Scientist: The target is the putative MTH538 TIR-like protein: MVPRPRFTADVSAISWNTGHRLTLTTWDGTKVTKHVFLSFVEEDLELVRLFRGQAKNKNSTLAFDDYSVKVPYNSVDAGYIRSRITEKIRAASTTICLIGSSTSTSQWVAWEIEKSVALGNKVIGVRLSSSANHRVPAALTAARATVLSWNIDQIVREIG

The starting nanobody, numbered sequentially along its chain, is: EVKLVESGGGLVQPGGSLRLSCAASGSISRFMFVGWYRQTPGKQRDLVADIDRDGFTDYGDSVKGRFTISRDNTKNTVYLQMNSLKPEDTAVYYCYGTLRGRGKYWGQGTQVTVSS

The two are predicted to dock like this:
Amino acid sequence: MVPRPRFTADVSAISWNTGHRLTLTTWDGTKVTKHVFLSFVEEDLELVRLFRGQAKNKNSTLAFDDYSVKVPYNSVDAGYIRSRITEKIRAASTTICLIGSSTSTSQWVAWEIEKSVALGNKVIGVRLSSSANHRVPAALTAARATVLSWNIDQIVREIG
Amino acid sequence: EVKLVESGGGLVQPGGSLRLSCAASGSISRFMFVGWYRQTPGKQRDLVADIDRDGFTDYGDSVKGRFTISRDNTKNTVYLQMNSLKPEDTAVYYCYGTLRGRGKYWGQGTQVTVSS
Repeated sequence: MVPRPRFTADVSAISWNTGHRLTLTTWDGTKVTKHVFLSFVEEDLELVRLFRGQAKNKNSTLAFDDYSVKVPYNSVDAGYIRSRITEKIRAASTTICLIGSSTSTSQWVAWEIEKSVALGNKVIGVRLSSSANHRVPAALTAARATVLSWNIDQIVREIG
Repeated sequence: EVKLVESGGGLVQPGGSLRLSCAASGSISRFMFVGWYRQTPGKQRDLVADIDRDGFTDYGDSVKGRFTISRDNTKNTVYLQMNSLKPEDTAVYYCYGTLRGRGKYWGQGTQVTVSS
């Protein structure tokens, strides 16, 4: 099941947006919502759910989206999946690649990172394991993306 | 080393058509994405269209239905067919490509001017 986009529904600030979104607004009216697309391989989904929960608990103005259910990269249905992923990346300002043991060999992750670069998103990597044995996807290196450990405070600051 | 060279720009009347070509000196089939951005003075480059290795296309909202991107890997060339041109389409059009592990490449740009 593809998760629905979430904006800032769990913030206490009042938003004038009648589309049923809540946006945390500072005293000077500055909008603080950051829309983040998560790129990861399906085998890491449980860790990604934990990451998402920790990050949102730390900064409730983060709105995460992803497209976790994917058909094979070369299948006839992949065109639909590419169009859905593109919509989600276009709606985001930041893409985070969550790096597990097989992330660097995923064609879908590579596609998502490169599309994020093409659309002008900020791209960062986050390691899901402290062991540091997992290879960083080449597309992140090519984008000169910052790669962080699983340190929620540091990650939230990097998103900005 | 891969170089991208645009051609086909020029002056055209509103409602007219142009076809842009982007020739690559290396194998264009290695690009994950190839396509076109455009830039008007004082603005950032905007995505016009791109096409991935498998032929899937993405278009900017303002050009959907009027522009068609295609690629010919045997000629190492990407084409942008621009129909129903409007004055708002006036810009420098840049070919670009992304290579897995090597980043983003840009051409030098070709001017398209739509003027009555």

All structures and outcomes here are computed, and none is measured.

Does the nanobody bind better with Met32Arg and Phe33Tyr in CDR1?

Colleague: No, it is predicted to bind far worse. The original pair lies against target Trp111 and Glu114, with Phe33 also reaching Lys115. The variant has no reliable placement. Added charge or polarity may disrupt this packing, but either substitution could be responsible.

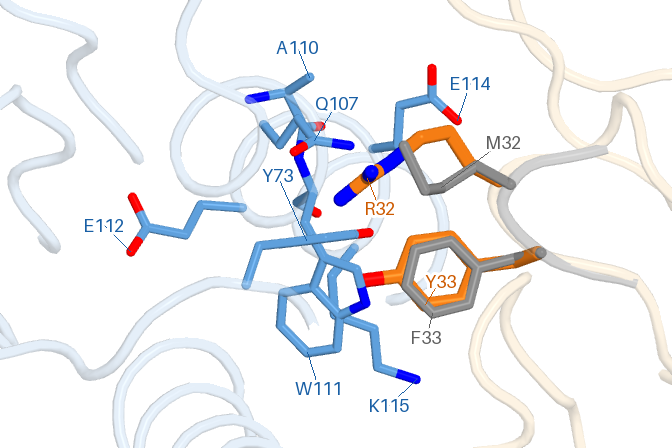
Met32Arg and Phe33Tyr, overlaid on the earlier pose near target Trp111, Glu114 and Lys115, with old side chains gray, new ones orange and target residues blue. Only one of the repeated predictions is pictured each time, with dashes for its possible hydrogen bonds; the text counts only contacts that most of the models share.

Scientist: What happens to binding if we go with Asp58Ile in CDR2?

Colleague: Predicted binding gets much weaker. Asp58 forms salt bridges with target Arg90 and Lys115. Isoleucine cannot pair with either charge, which probably explains why no convincing complex emerges.

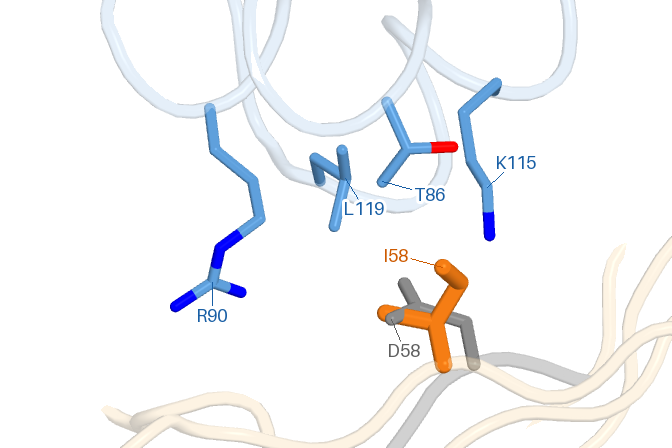
Asp58Ile with target Arg90 and Lys115.

Scientist: How does Asp52Phe, also in CDR2, compare with the current lead?

Colleague: It is expected to bind far more weakly. Asp52 makes a salt bridge to target Arg82 and a hydrogen bond to Trp111. A bulky phenyl ring can make neither, and the binding mode becomes uncertain.

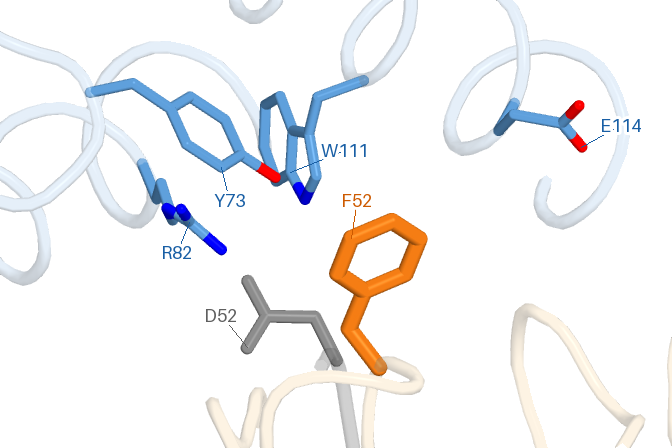
Asp52Phe with target Arg82 and Trp111.

Scientist: Is binding better with Met32Leu plus Asp54His in CDR2?

Colleague: No, the prediction is worse. Leu32 keeps target Glu114 but loses Trp111, while His54 trades the Arg82 salt bridge for hydrogen bonding and packing with target Tyr73. The nanobody shifts: its Phe33 gains contact with target Ala118, but its Tyr96 loses that contact, and its Thr98 and Arg100 lose hydrogen bonds to Glu114.

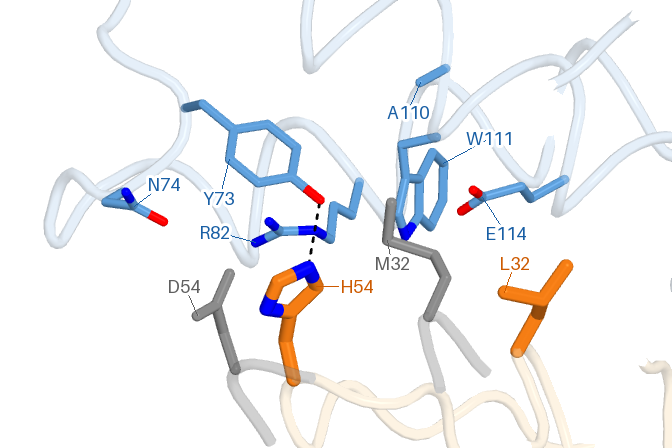
Met32Leu and Asp54His with target Tyr73, Arg82, Trp111 and Glu114.

Scientist: What happens with Phe33Leu and, in CDR3, Arg100Ile?

Colleague: Modelled binding drops sharply, with no dependable pose. Leucine removes the ring resting against target Trp111, Glu114 and Lys115. Arg100 bonds to Glu114 through its backbone, which isoleucine could in principle still do, so I suspect the lost ring, though the pair doesn't isolate it.

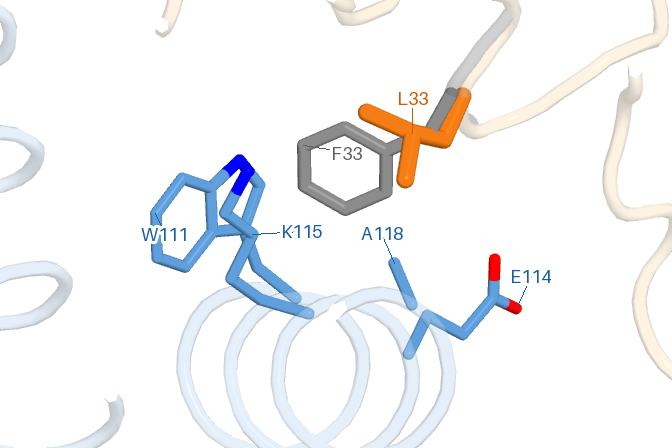
Phe33Leu, overlaid on the earlier pose, with target Trp111, Glu114 and Lys115.

Scientist: Describe how Gly103Glu in CDR3 compares with the current lead.

Colleague: It is predicted to bind more weakly. Gly103 only grazes target Ala142, and glutamate finds no lasting partner. Those contacts explain little; perhaps the loop benefits from glycine's flexibility.

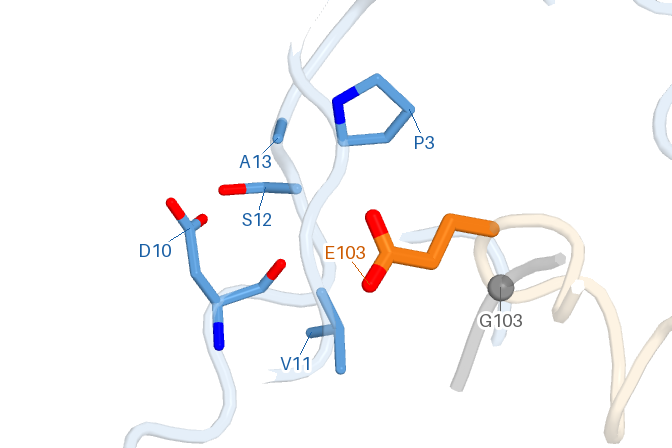
Gly103Glu, with the old binder overlaid on the new pose, near target Asp10, Val11 and Ser12.

Scientist: Does it bind better with Tyr59Leu in CDR2 and Arg100Ser?

Colleague: Yes, it is predicted to, and this becomes the current lead. Position 59 just brushes target Arg90 either way. Ser100 hydrogen-bonds to target Glu114, replacing the bond from Arg100's backbone, while binder Lys104 loses its bond to the backbone of target Val117. A short hydroxyl side chain may suit that glutamate, but the credit belongs to the pair.

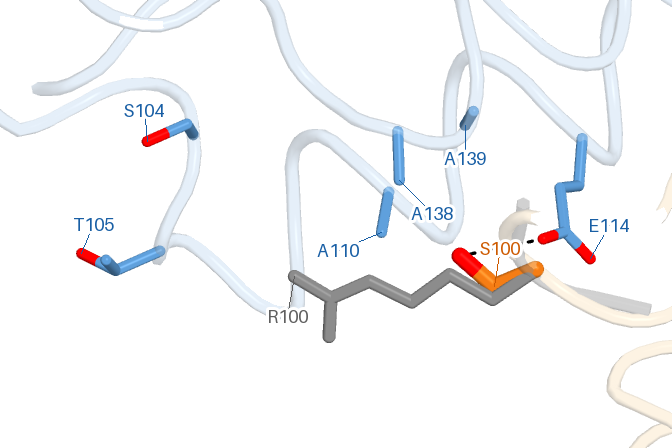
Arg100Ser with target Ala110, Glu114, Ala138 and Ala139.

Scientist: What if we add Phe56Arg in CDR2 and Ser100Asp?

Colleague: Predicted binding gets much weaker, and the nanobody has no clear placement. Phe56 lies against target Arg82, Ser83 and Trp111, and Ser100 bonds to Glu114. Both substitutions could bring like charges together: arginine beside Arg82, and aspartate beside Glu114.

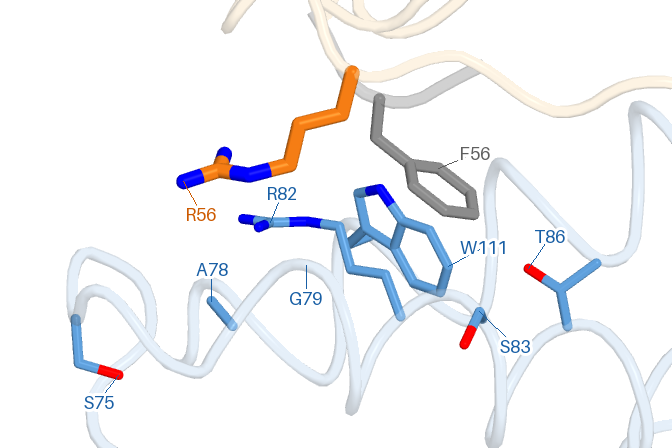
Phe56Arg with target Arg82, Ser83 and Trp111.

Scientist: How does Asp50Glu in CDR2 compare with the current lead?

Colleague: It is expected to bind far more weakly. Asp50 forms a salt bridge with target Lys115. Glutamate retains the charge, yet yields no trustworthy pose. One extra methylene apparently matters, suggesting that this site needs the right reach too.

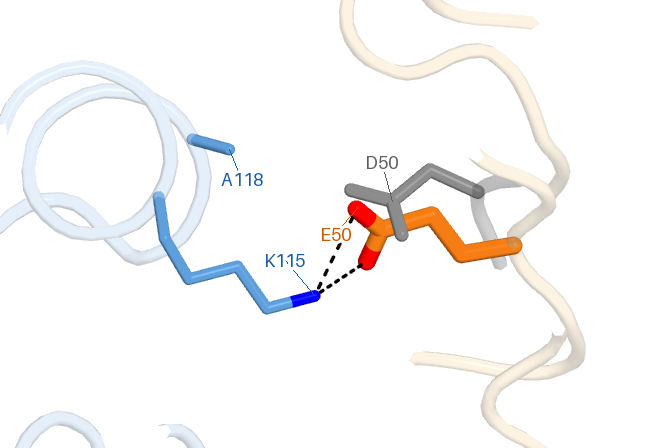
Asp50Glu with target Lys115 and Ala118.

Scientist: Is binding better with Asp50Trp and, in CDR3, Lys104Ala?

Colleague: No, the prediction is far worse, and the complex is poorly defined. Tryptophan replaces the partner of target Lys115 with a large neutral ring, and alanine removes most of a side chain lying against target Val117. Given Asp50Glu, position 50 could be enough to explain it.

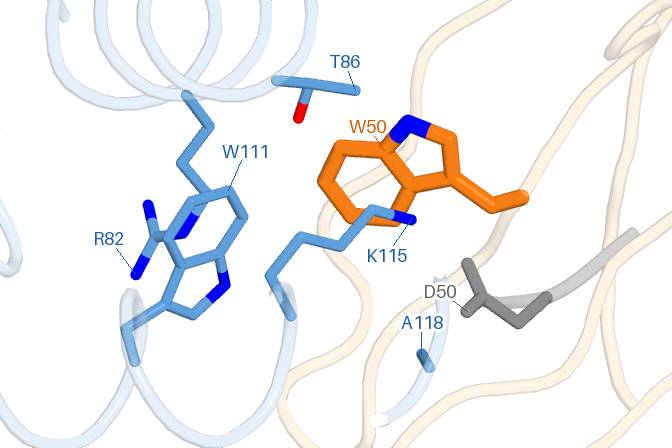
Asp50Trp with target Trp111, Lys115 and Ala118.

Scientist: What happens with Asp54Asn and, in CDR3, Tyr96Asn?

Colleague: Predicted binding improves, making this the current lead. Asn54 gives up the salt bridge but still hydrogen-bonds to target Arg82, nestles against it, and also bonds to Asn74 in a target loop. An amide both donates and accepts hydrogen bonds, which may suit these partners. Asn96 loses tyrosine's contact with target Ala118. Elsewhere, binder Met32 reaches target Ala110, and Gly101's backbone takes over from Thr98 in bonding to target Glu114. Either substitution could contribute.

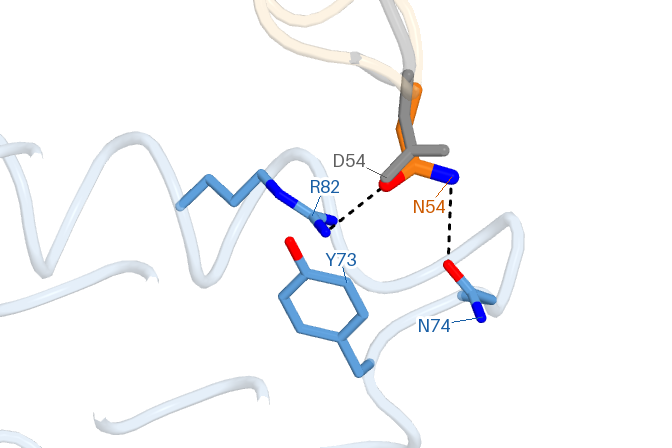
Asp54Asn with target Tyr73, Asn74 and Arg82.

Scientist: Describe how Asp50Pro with Gly103Ser compares with that lead.

Colleague: It is modelled to bind far more weakly. The nanobody sits differently, with Pro50 against target Tyr80 and its Lys115 salt bridge gone. Ser103 loses glycine's faint contact with target Ala142. Proline lacks the charge and constrains the backbone, so it is the likelier cause.

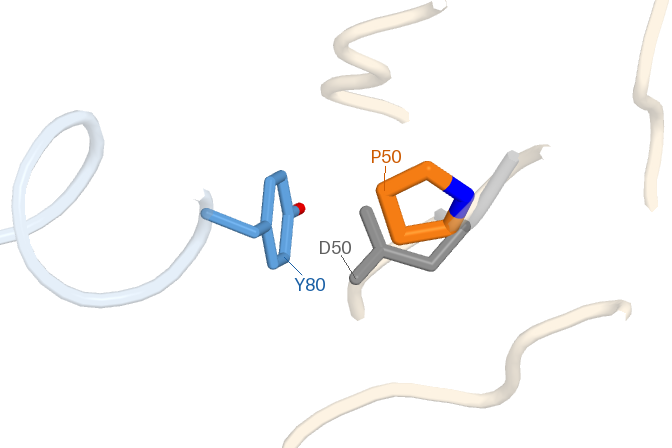
Asp50Pro, with the old binder overlaid on the new pose, near target Tyr80.

Scientist: Does it bind better with Asn54Asp and Lys104Pro?

Colleague: No, it is predicted to be worse. Asp54 regains the salt bridge to target Arg82 but loses Asn74, and the bond to target Glu114 switches back from binder Gly101 to Thr98. Pro104 loses lysine's light contact with target Val117 and Ala118. This fits a preference for Asn54, although proline could also distort CDR3.

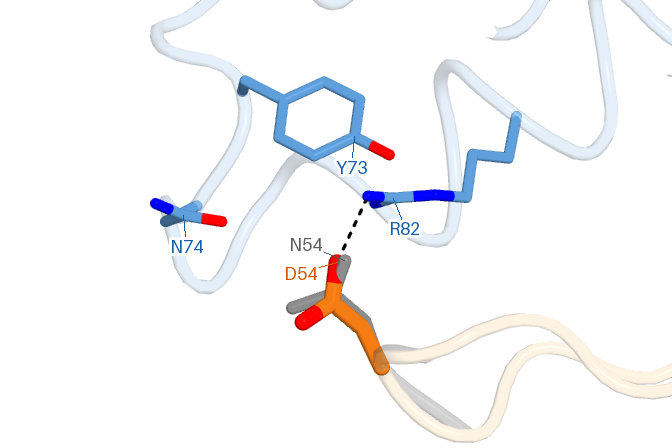
Asn54Asp with target Tyr73, Asn74 and Arg82.

Scientist: What happens if we go with Phe33Pro and Asp58Glu?

Colleague: Expected binding falls steeply, leaving no credible pose. Proline removes the ring against target Trp111, Glu114 and Lys115, while glutamate lengthens the acid that pairs with Arg90 and Lys115. We can't tell whether Glu58 alone would be tolerated.

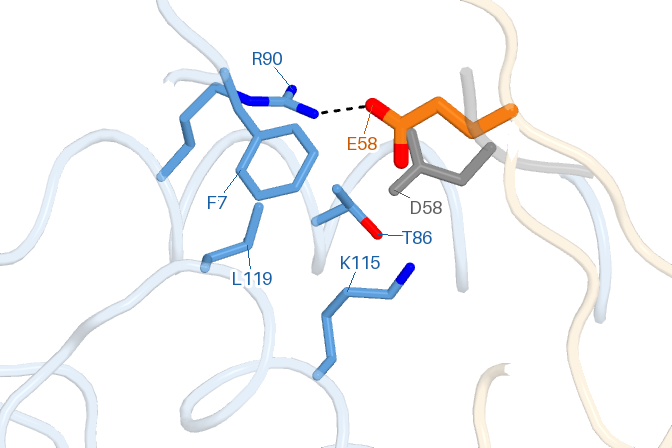
Asp58Glu with target Thr86, Arg90 and Lys115.

Scientist: How does Asp58Ala alone compare with the current lead?

Colleague: It is predicted to bind far more weakly, again without a settled placement. Alanine cannot form the salt bridges to target Arg90 and Lys115. Since both small alanine and larger isoleucine fare badly, the missing carboxylate is a better explanation than crowding.

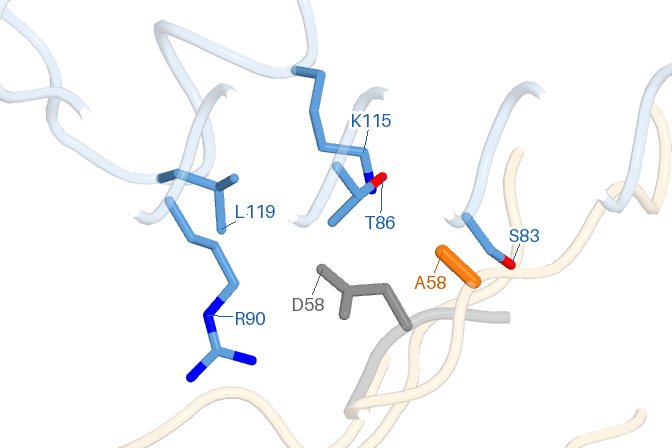
Asp58Ala with target Arg90 and Lys115.

Scientist: Is binding better with Arg53Ser in CDR2?

Colleague: Yes, the prediction is far better, and this becomes the current lead. Arg53 has no persistent target contact, and serine only skims target Tyr73, so the contacts don't explain the gain. Removing a long, positive side chain may help the neighbouring binder residues 52 and 54 engage target Arg82.

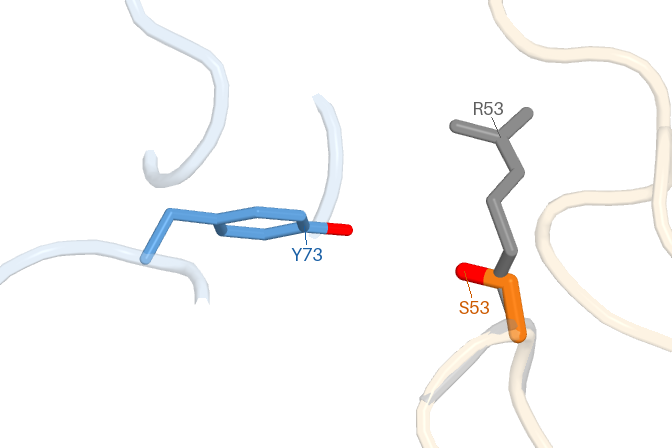
Arg53Ser with target Tyr73.

Scientist: What happens with Asn54Ser and Asp58Tyr?

Colleague: Predicted binding gets much weaker. Ser54 loses target Asn74 and Arg82. Tyr58 lies along target Ser83, Thr86 and Glu87 and hydrogen-bonds to Glu87 and Arg90, but both salt bridges disappear. The nanobody shifts, gaining contacts such as a salt bridge from its Asp46 to target Arg90, while losing others, including its Met32 against target Ala110. The new contacts apparently cannot make up for the old ones.

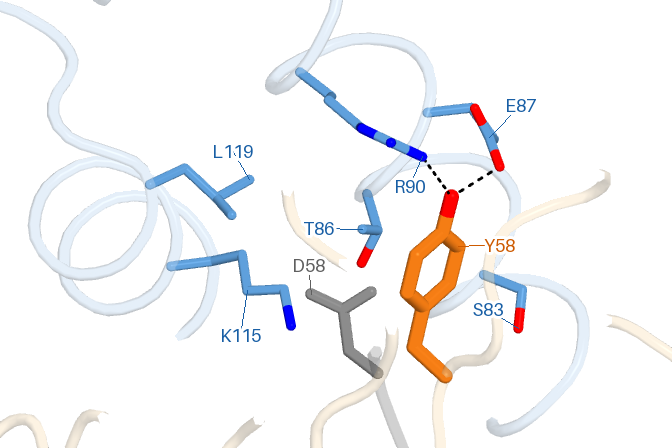
Asp58Tyr with target Ser83, Thr86, Glu87, Arg90 and Lys115.

Scientist: Which design comes out best overall?

Colleague: The one carrying Arg53Ser, Asp54Asn, Tyr59Leu, Tyr96Asn and Arg100Ser. It has a confidently modelled interface and is predicted to bind far better than the start.

Its sequence is: EVKLVESGGGLVQPGGSLRLSCAASGSISRFMFVGWYRQTPGKQRDLVADIDSNGFTDLGDSVKGRFTISRDNTKNTVYLQMNSLKPEDTAVYYCNGTLSGRGKYWGQGTQVTVSS

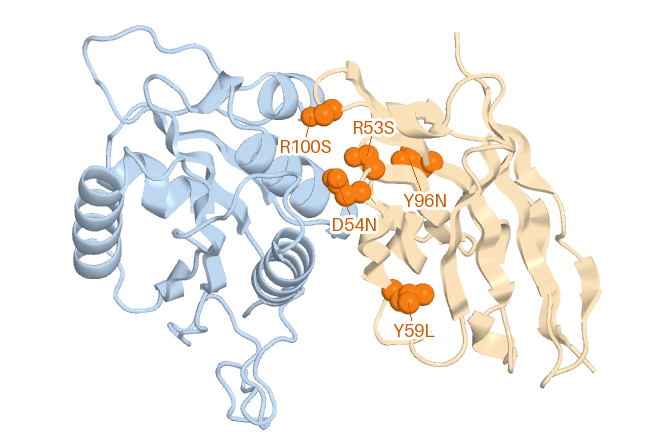
The whole final complex, with the target pale blue, the binder pale orange and side chains that differ from the start as orange spheres.

Scientist: So what does this target want from a binder?

Colleague: The predictions favor three aspartates in CDR2 facing the positive charges on the target's helices: Asp50 for Lys115, Asp52 for Arg82, and Asp58 for Arg90 and Lys115. Avoid neutral replacements at these positions, and even glutamate at 50.

They also favor keeping binder Met32, Phe33 and Phe56 as nonpolar packing around target Trp111, though these are only ever changed in pairs. Small polar residues suit the CDR2 turn: serine at 53, the clearest single gain, and probably asparagine at 54 to link target Asn74 and Arg82.

In CDR3, the favored design bonds to target Glu114 through Gly101's backbone and keeps glycine at 103. It also carries Ser100, Asn96 and, in CDR2, Leu59, whose individual contributions are unresolved. Finally, the predictions argue for caution with proline at the interface, and with like charges beside target Arg82 or Glu114.